Student: The target is the small subunit of a phage terminase from Enterobacterales: REQPEQAAREGGSVRHASGDDLMLLQLAEDRRRLKGVQSTVKKAEIKVELLPKYAAWAEGVLAAGGAQQDDVLMYVMLWRIDAGDYAGALEIGRHALRHGWVMPLGNRN

The starting design is a 78-residue minibinder: MLSEISYEELEKIVKKSERGRKMLERLKDEKVKKEILGILLMMVNSAEPYDIDEVEDALEQMVENIEKVEEVIEEKEQ

Folding the sequences together gives this model.
Amino acid sequence: REQPEQAAREGGSVRHASGDDLMLLQLAEDRRRLKGVQSTVKKAEIKVELLPKYAAWAEGVLAAGGAQQDDVLMYVMLWRIDAGDYAGALEIGRHALRHGWVMPLGNRN
Amino acid sequence: MLSEISYEELEKIVKKSERGRKMLERLKDEKVKKEILGILLMMVNSAEPYDIDEVEDALEQMVENIEKVEEVIEEKEQ
């Protein structure tokens, strides 16, 4: 899978799928890094380091107000809790609850 | 480790401790309480192993965040 930029942006739905693919790839790499760390304190420090890479995506998804589940944001919500950004976690969590989003517990939808 | 529990089970667990009960009592808006417990439920049912102390820490911090926002809003309206 390549890292398509906004190649089909004017086409609509393909544009969103491409953006999700890039963010999901970044998420998978960051999750692998975290799984290699045993210390809860160290994991939290890494999450603080990682979160800025997701901030613009989260802001854009939340501003659009869409009901379609974003699995990346579900992990970002948890990482914000672990990093101490409770206001940011509440923002995502309220949106997720309003639209019935669920944690991706190993089940891909 | 807290995994695969229901909203009612989580609320019961939180209410068992005095800390948890006091935090829930500070949430006067039932909609807000349901939102926070729902977020904690998603946290508990995630792939990561959270314990009850971590859940109550997150609860306390979210309650304090809500109270701070409400305080700012009230000051602007005065």

Where do they meet?

Tutor: All structures and binding outcomes here are computed predictions, not measurements. The binder's third helix lays Ile39, Met42 and Met43 on a hydrophobic surface formed by target Met77, Leu78, Ile81, Leu90, Gly93, Leu97 and Met103, while its Glu35 pairs with target Arg94. The following loop reaches target Met103, Lys47 and Asp82, and the fourth helix covers target Tyr86, Ala87 and Leu90. Each mutant is compared with the parent sequence, the best design so far.

Student: How does Gly38Glu/Met42Phe/Gln61Leu/Ile66Leu fare?

Tutor: The predicted effect is strongly negative, and no reliable pose emerges. Binder Gly38 sits by target Leu97, which Met42 contacts along with target Met77 and Met103. A charge and a rigid ring may fit poorly there, but the two fourth-helix substitutions could also contribute.

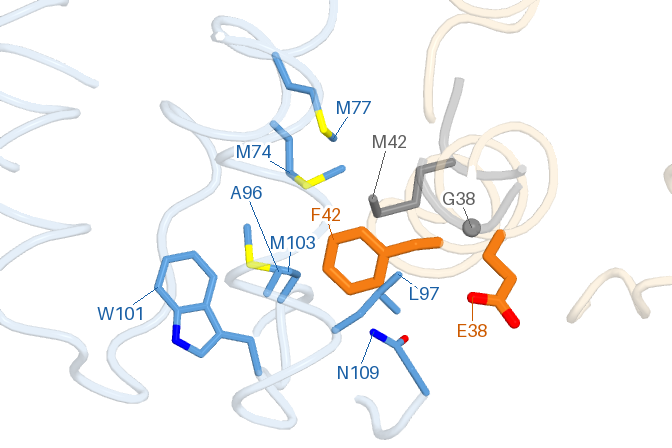
Met42Phe and Gly38Glu, with old side chains gray, new ones orange, and target residues including Met77, Leu97 and Met103 blue. These views use one predicted model apiece and draw its polar contacts as dashes; the description keeps to bonds found in a majority of the models.

Student: What about Ser46Glu/Glu48Trp/Tyr50Arg/Ala58Leu?

Tutor: The calculation heavily disfavors it and cannot place the binder confidently. In the parent's loop, Ser46 rests on target Met103, Glu48 pairs with target Lys47, and Tyr50 hydrogen-bonds to target Asp82. All three change alongside a helix residue, so none can be singled out.

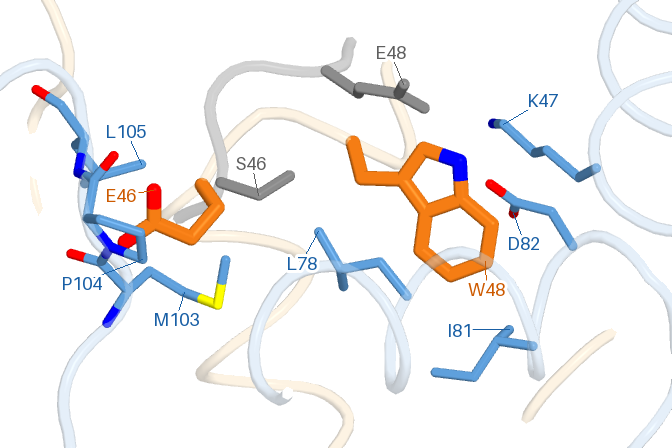
Ser46Glu and Glu48Trp, overlaid on the parent's pose, with target Lys47, Asp82 and Met103.

Student: And Met62Phe alone?

Tutor: It is inferior by the score. From the fourth helix, methionine reaches target Ile81, Tyr86 and Leu90; phenylalanine keeps only the first two. Binder Asn65 also loses target Ala87 and Leu90, and Tyr50 stops packing against target Asp82, suggesting that the ring disturbs its surroundings here.

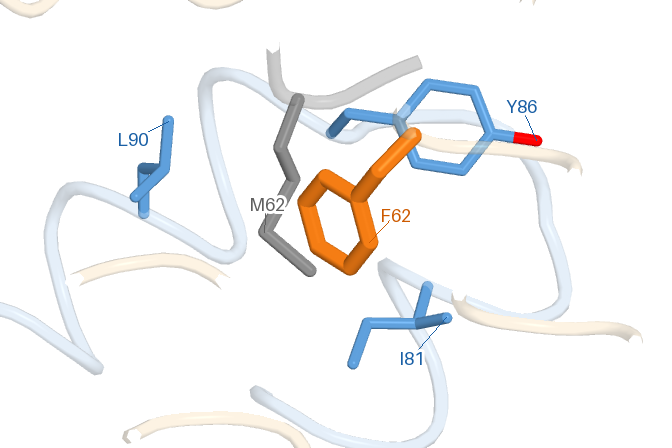
Met62Phe with target Ile81, Tyr86 and Leu90.

Student: What does Asn45Leu do?

Tutor: It is predicted to be highly deleterious, leaving the binding mode uncertain. Asn45, at the end of the third helix, only grazes target Met103 and Leu105, so its contacts do not explain so large a loss.

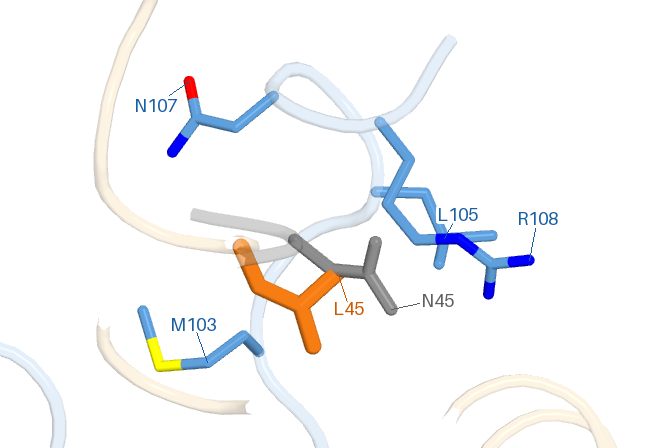
Asn45Leu with target Met103, Leu105, Asn107 and Arg108.

Student: How about Met42Arg?

Tutor: This mutant is far inferior by the score and has no dependable pose. Binder Met42 lies among target Met77, Leu97 and Met103. Arginine would probably have to shed water there without finding an opposite charge in return.

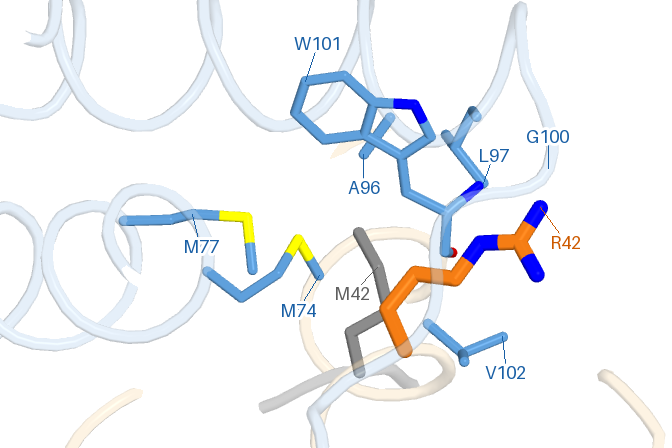
Met42Arg with target Met74, Met77, Leu97 and Trp101.

Student: What happens with Val32Thr?

Tutor: The predicted effect is positive, and this becomes the parent sequence. The substitution swaps a methyl for a hydroxyl in the third helix. Neither residue touches the target consistently, so the contacts leave the gain unexplained.

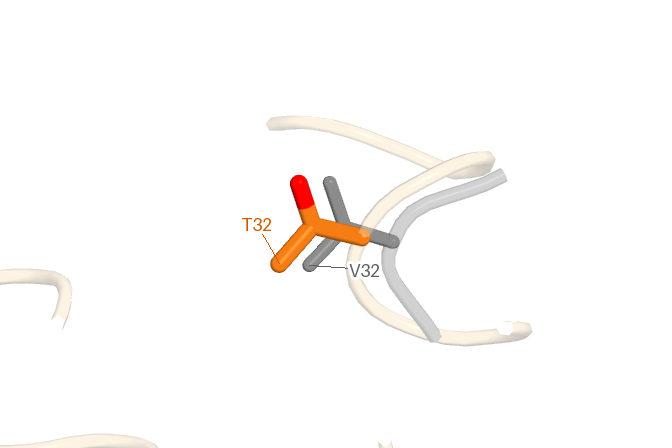
Val32Thr, with no target residue near enough to be drawn.

Student: And Glu35Lys/Ile36Tyr/Gln61His/Met62Lys?

Tutor: It is strongly disfavored by the calculation, with no credible placement. Lys35 replaces the salt bridge partner of target Arg94 with a like charge, and Lys62 puts a charge where methionine meets target Tyr86 and Leu90. Either could hurt, though this mutant isolates neither.

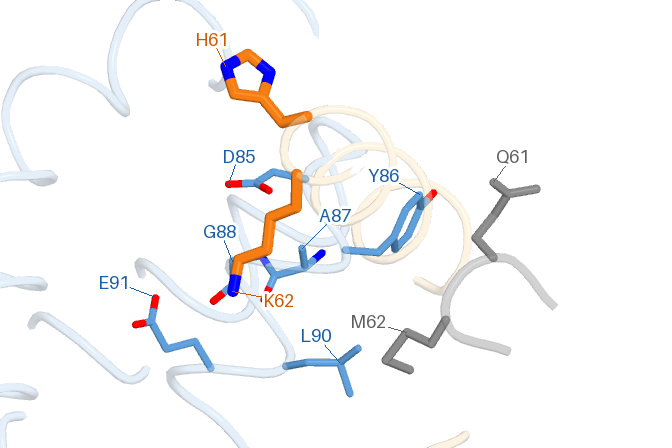
Met62Lys and Gln61His, overlaid on the parent's pose, with target Tyr86, Ala87 and Leu90.

Student: What comes of Glu4Gly/Glu35Asp/Tyr50Phe/Glu54Gln?

Tutor: The predicted effect is large and negative. The pose shifts, although Asp35 keeps the salt bridge to target Arg94 and binder Thr32 gains a hydrogen bond to it. Phe50 lacks the hydroxyl for bonding to target Asp82 and loses the packing against Asp82 and Leu78. That may matter, but the other substitutions cannot be cleared.

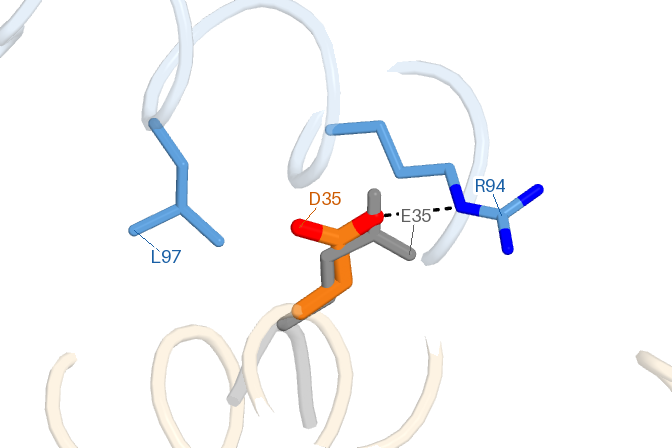
Glu35Asp with target Arg94 and Leu97.

Student: How does Asn45Asp compare?

Tutor: It is predicted to be deleterious. Asparagine brushes target Leu105, Gly106 and Asn107, whereas aspartate brushes Met103, and binder Ser46 loses its packing against that methionine. Since leucine also fares poorly, the neutral amide may suit this helix end.

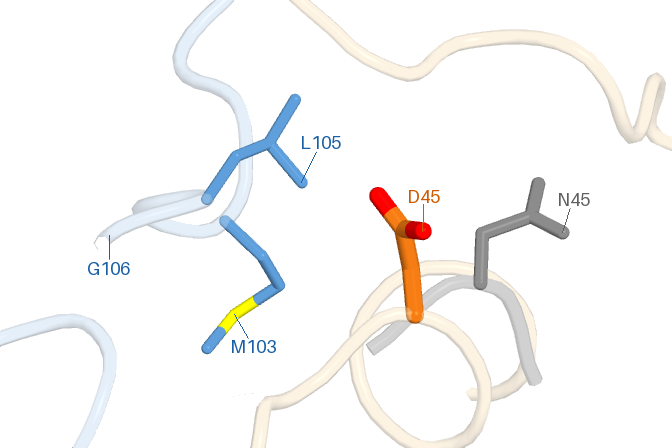
Asn45Asp with target Met103, Leu105 and Gly106.

Student: What about Gly38Tyr/Ile39Tyr/Glu48Trp/Ile66Tyr?

Tutor: By the score it is far inferior, and no trustworthy complex results. Binder Ile39 fits against target Leu90 and Gly93, and binder Ile66 also meets Leu90. A glycine lets a neighboring helix approach closely, so this set of large rings may crowd the surfaces apart.

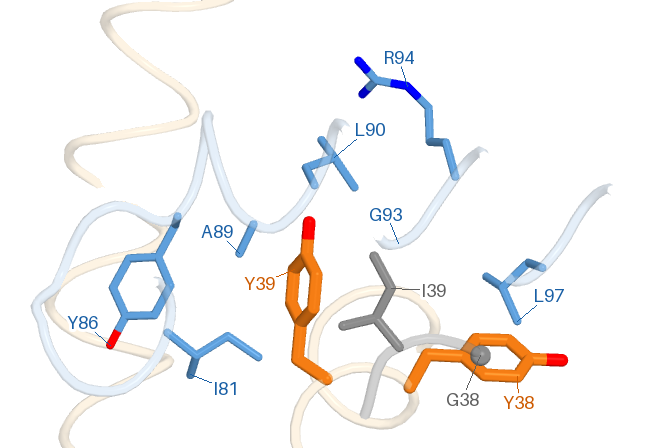
Ile39Tyr and Gly38Tyr with target Leu90, Gly93, Arg94 and Leu97.

Student: And Gln61Gly?

Tutor: The calculation favors it, so it joins Val32Thr in the parent sequence. Glutamine in the fourth helix leans on target Tyr86, which glycine hardly reaches, but binder Ile39 gains contact with target Met77. Removing the side chain may let the third helix settle more snugly.

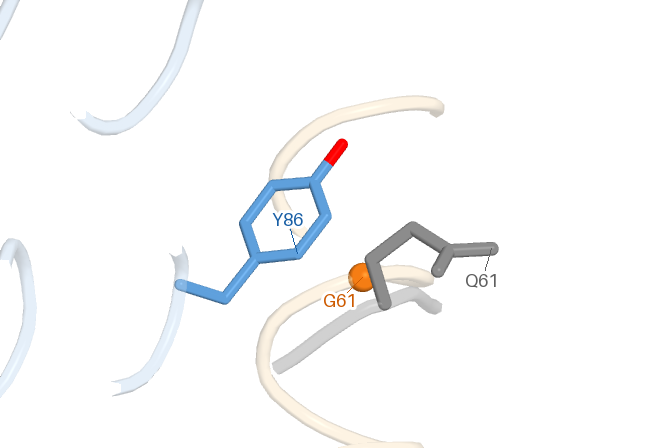
Gln61Gly with target Tyr86.

Student: What does Glu4Trp/Ile39Ser/Ser46Leu/Ala47Tyr give?

Tutor: A strongly negative predicted effect, without a well-defined pose. Binder Ile39 now spans target Met77, Leu90 and Gly93, a space that small, polar serine probably cannot fill. The bulkier loop residues near target Met103 and Gly106 could add to the damage.

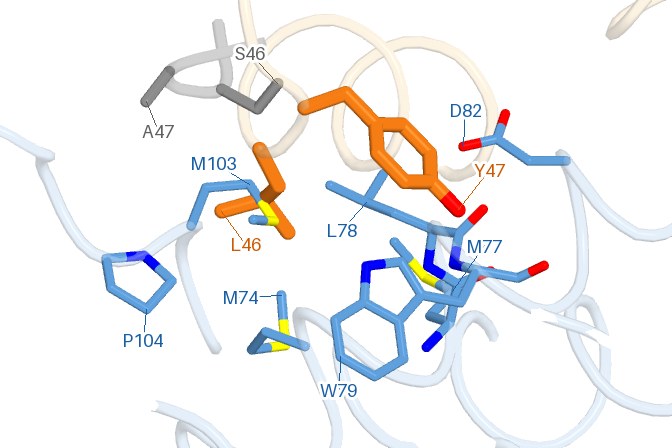
Ser46Leu and Ala47Tyr, overlaid on the parent's pose, with target Met77, Leu78 and Met103.

Student: How does Met62Phe behave in this parent sequence?

Tutor: It is again disfavored by the calculation. The ring keeps target Tyr86 and trades Leu90 for Ile81. Binder Tyr50 gains target Leu78, but binder Asn65 once more loses target Ala87 and Leu90, so the ring may be unsettling the next turn of its helix.

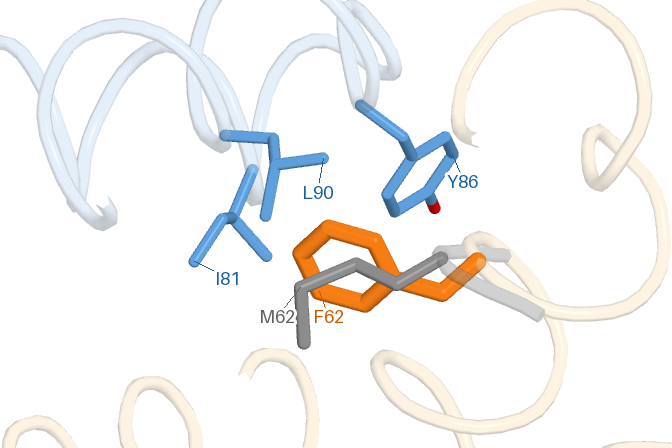
Met62Phe beside target Ile81, Tyr86 and Leu90.

Student: And Met62Gly?

Tutor: That is predicted to be severely deleterious, and the binder has no reliable position. Glycine removes the side chain covering target Tyr86 and Leu90. It also follows binder Gly61, and consecutive glycines may weaken the helix.

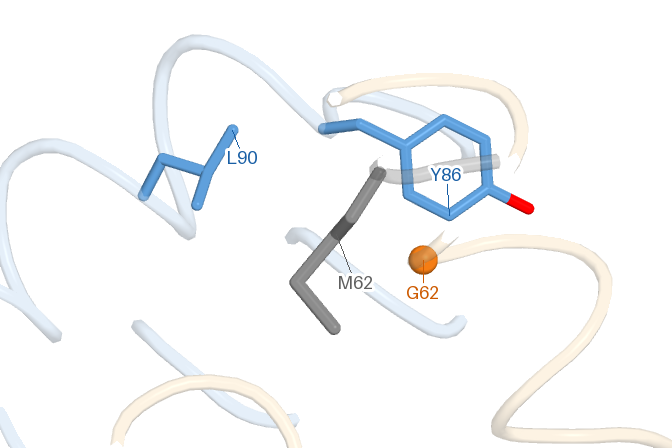
Met62Gly, overlaid on the parent's pose, with target Tyr86 and Leu90.

Student: What about Ala47Gly?

Tutor: It is predicted to be neutral, so the parent sequence stays. This loop residue exchanges a glancing contact with target Gly106 for one with Arg108. Binder Glu48 gains a salt bridge to target Arg31, with no evident net benefit.

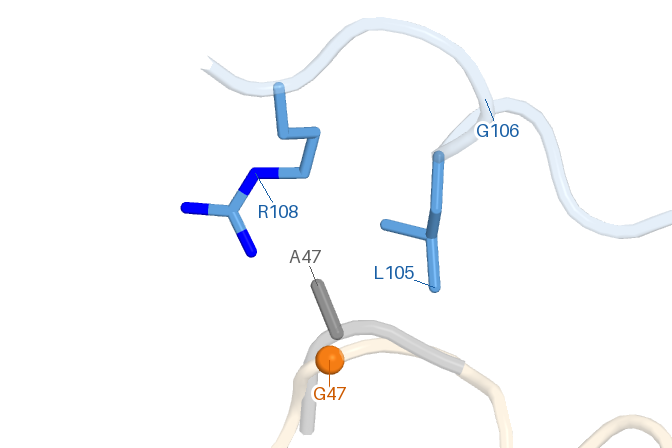
Ala47Gly with target Leu105, Gly106 and Arg108.

Student: How does Glu4Asp fare?

Tutor: It is about level by the score and is not kept. The substitution shortens an acidic side chain near the binder's N-terminus, and neither version has a lasting target contact.

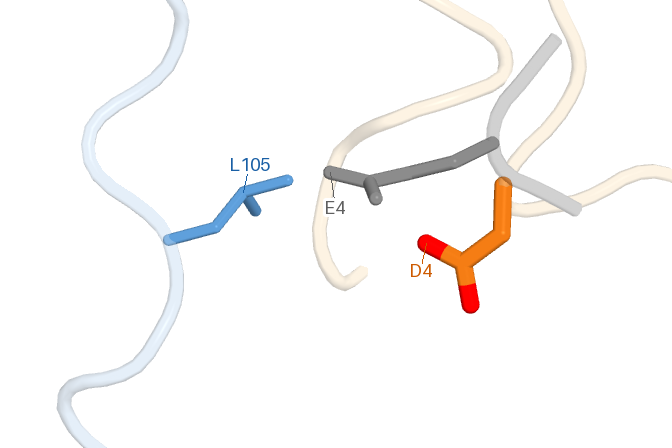
Glu4Asp with target Leu105.

Student: And Glu35His/Ser46Asp/Ala47Leu/Met62Ile?

Tutor: The calculation sharply disfavors it and finds no convincing pose. Histidine removes the negative charge facing target Arg94, aspartate brings a charge beside target Met103, and branched isoleucine changes the shape offered to target Tyr86 and Leu90. Their individual costs are unknown.

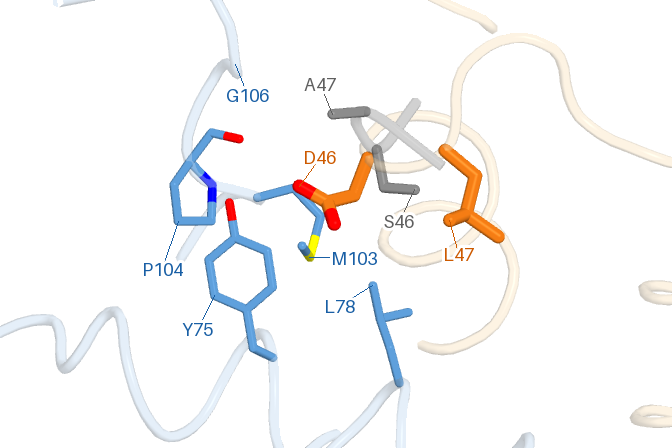
Ser46Asp and Ala47Leu, overlaid on the parent's pose, with target Leu78, Met103 and Gly106.

Student: What does Glu35Arg do by itself?

Tutor: Its predicted effect is strongly negative, and the arrangement becomes uncertain. Binder Glu35 lies against target Arg94 and Leu97 and forms a salt bridge with the arginine. Reversing the charge probably turns attraction into repulsion, consistent with the mutant containing Lys35.

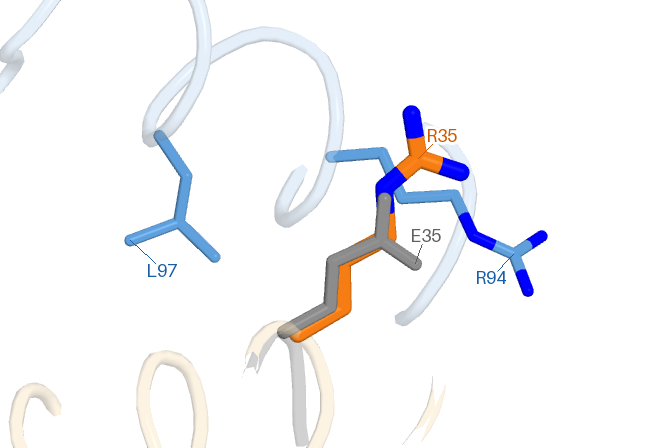
Glu35Arg, overlaid on the parent's pose, with target Arg94 and Leu97.

Student: What about Ala47Gly/Asp57Asn/Met62Phe/Ile66Val?

Tutor: It is superior by the score and becomes the parent sequence. Phe62 keeps methionine's contacts with target Tyr86 and Leu90 and adds Ile81 and Ala89. Val66 only skims Leu90, where isoleucine packs firmly; Asn57, like aspartate, grazes target Tyr86; and Gly47 has no stable contact. Binder Met42, Tyr50 and Asn65 lose packing against target Met103, Asp82 and Leu90, respectively. Since Met62Phe alone is disfavored twice, the smaller valine one turn away may make room for the ring, although no mutant isolates that pair.

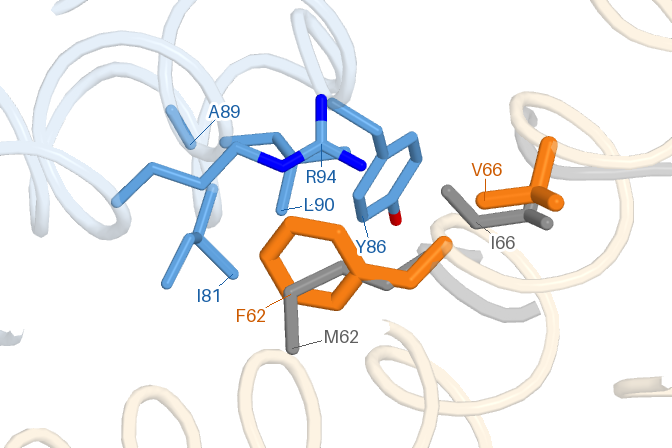
Met62Phe and Ile66Val with target Ile81, Tyr86, Ala89 and Leu90.

Student: Which design is best overall?

Tutor: That one, carrying Val32Thr/Ala47Gly/Asp57Asn/Gln61Gly/Met62Phe/Ile66Val. It is far superior to the starting design by the score, and its interface is confidently predicted. Its sequence is: MLSEISYEELEKIVKKSERGRKMLERLKDEKTKKEILGILLMMVNSGEPYDIDEVENALEGFVENVEKVEEVIEEKEQ

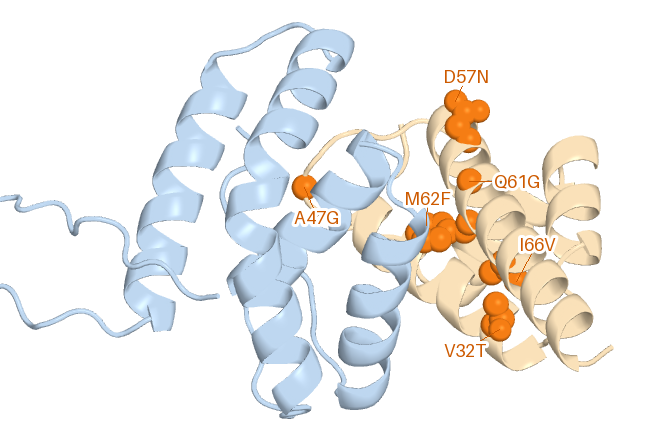
The final complex, with the target pale blue, the binder pale orange, and side chains that differ from the start as orange spheres.

Student: So what does this target want from a binder?

Tutor: The predictions favor a hydrophobic face with an acidic residue at its edge. On the binder's third helix, Ile39, Met42 and Met43 cover target Met77, Leu78, Ile81, Leu90, Gly93 and Leu97, while Glu35 pairs with target Arg94. They also favor keeping binder Asn45, and the small Ser46 stays against target Met103, although it is only ever replaced in combinations.

On the fourth helix, they favor glycine over glutamine at 61 and a substantial hydrophobic side chain at 62 that reaches both target Tyr86 and Leu90. Methionine serves, while phenylalanine is favored only with accompanying substitutions that include Val66. Threonine at binder position 32 helps without a steady contact.

The predictions argue against a positive charge at binder position 35 or 42, leucine or aspartate at 45, glycine at 62, and loading the third helix or its following loop with several bulky residues at once.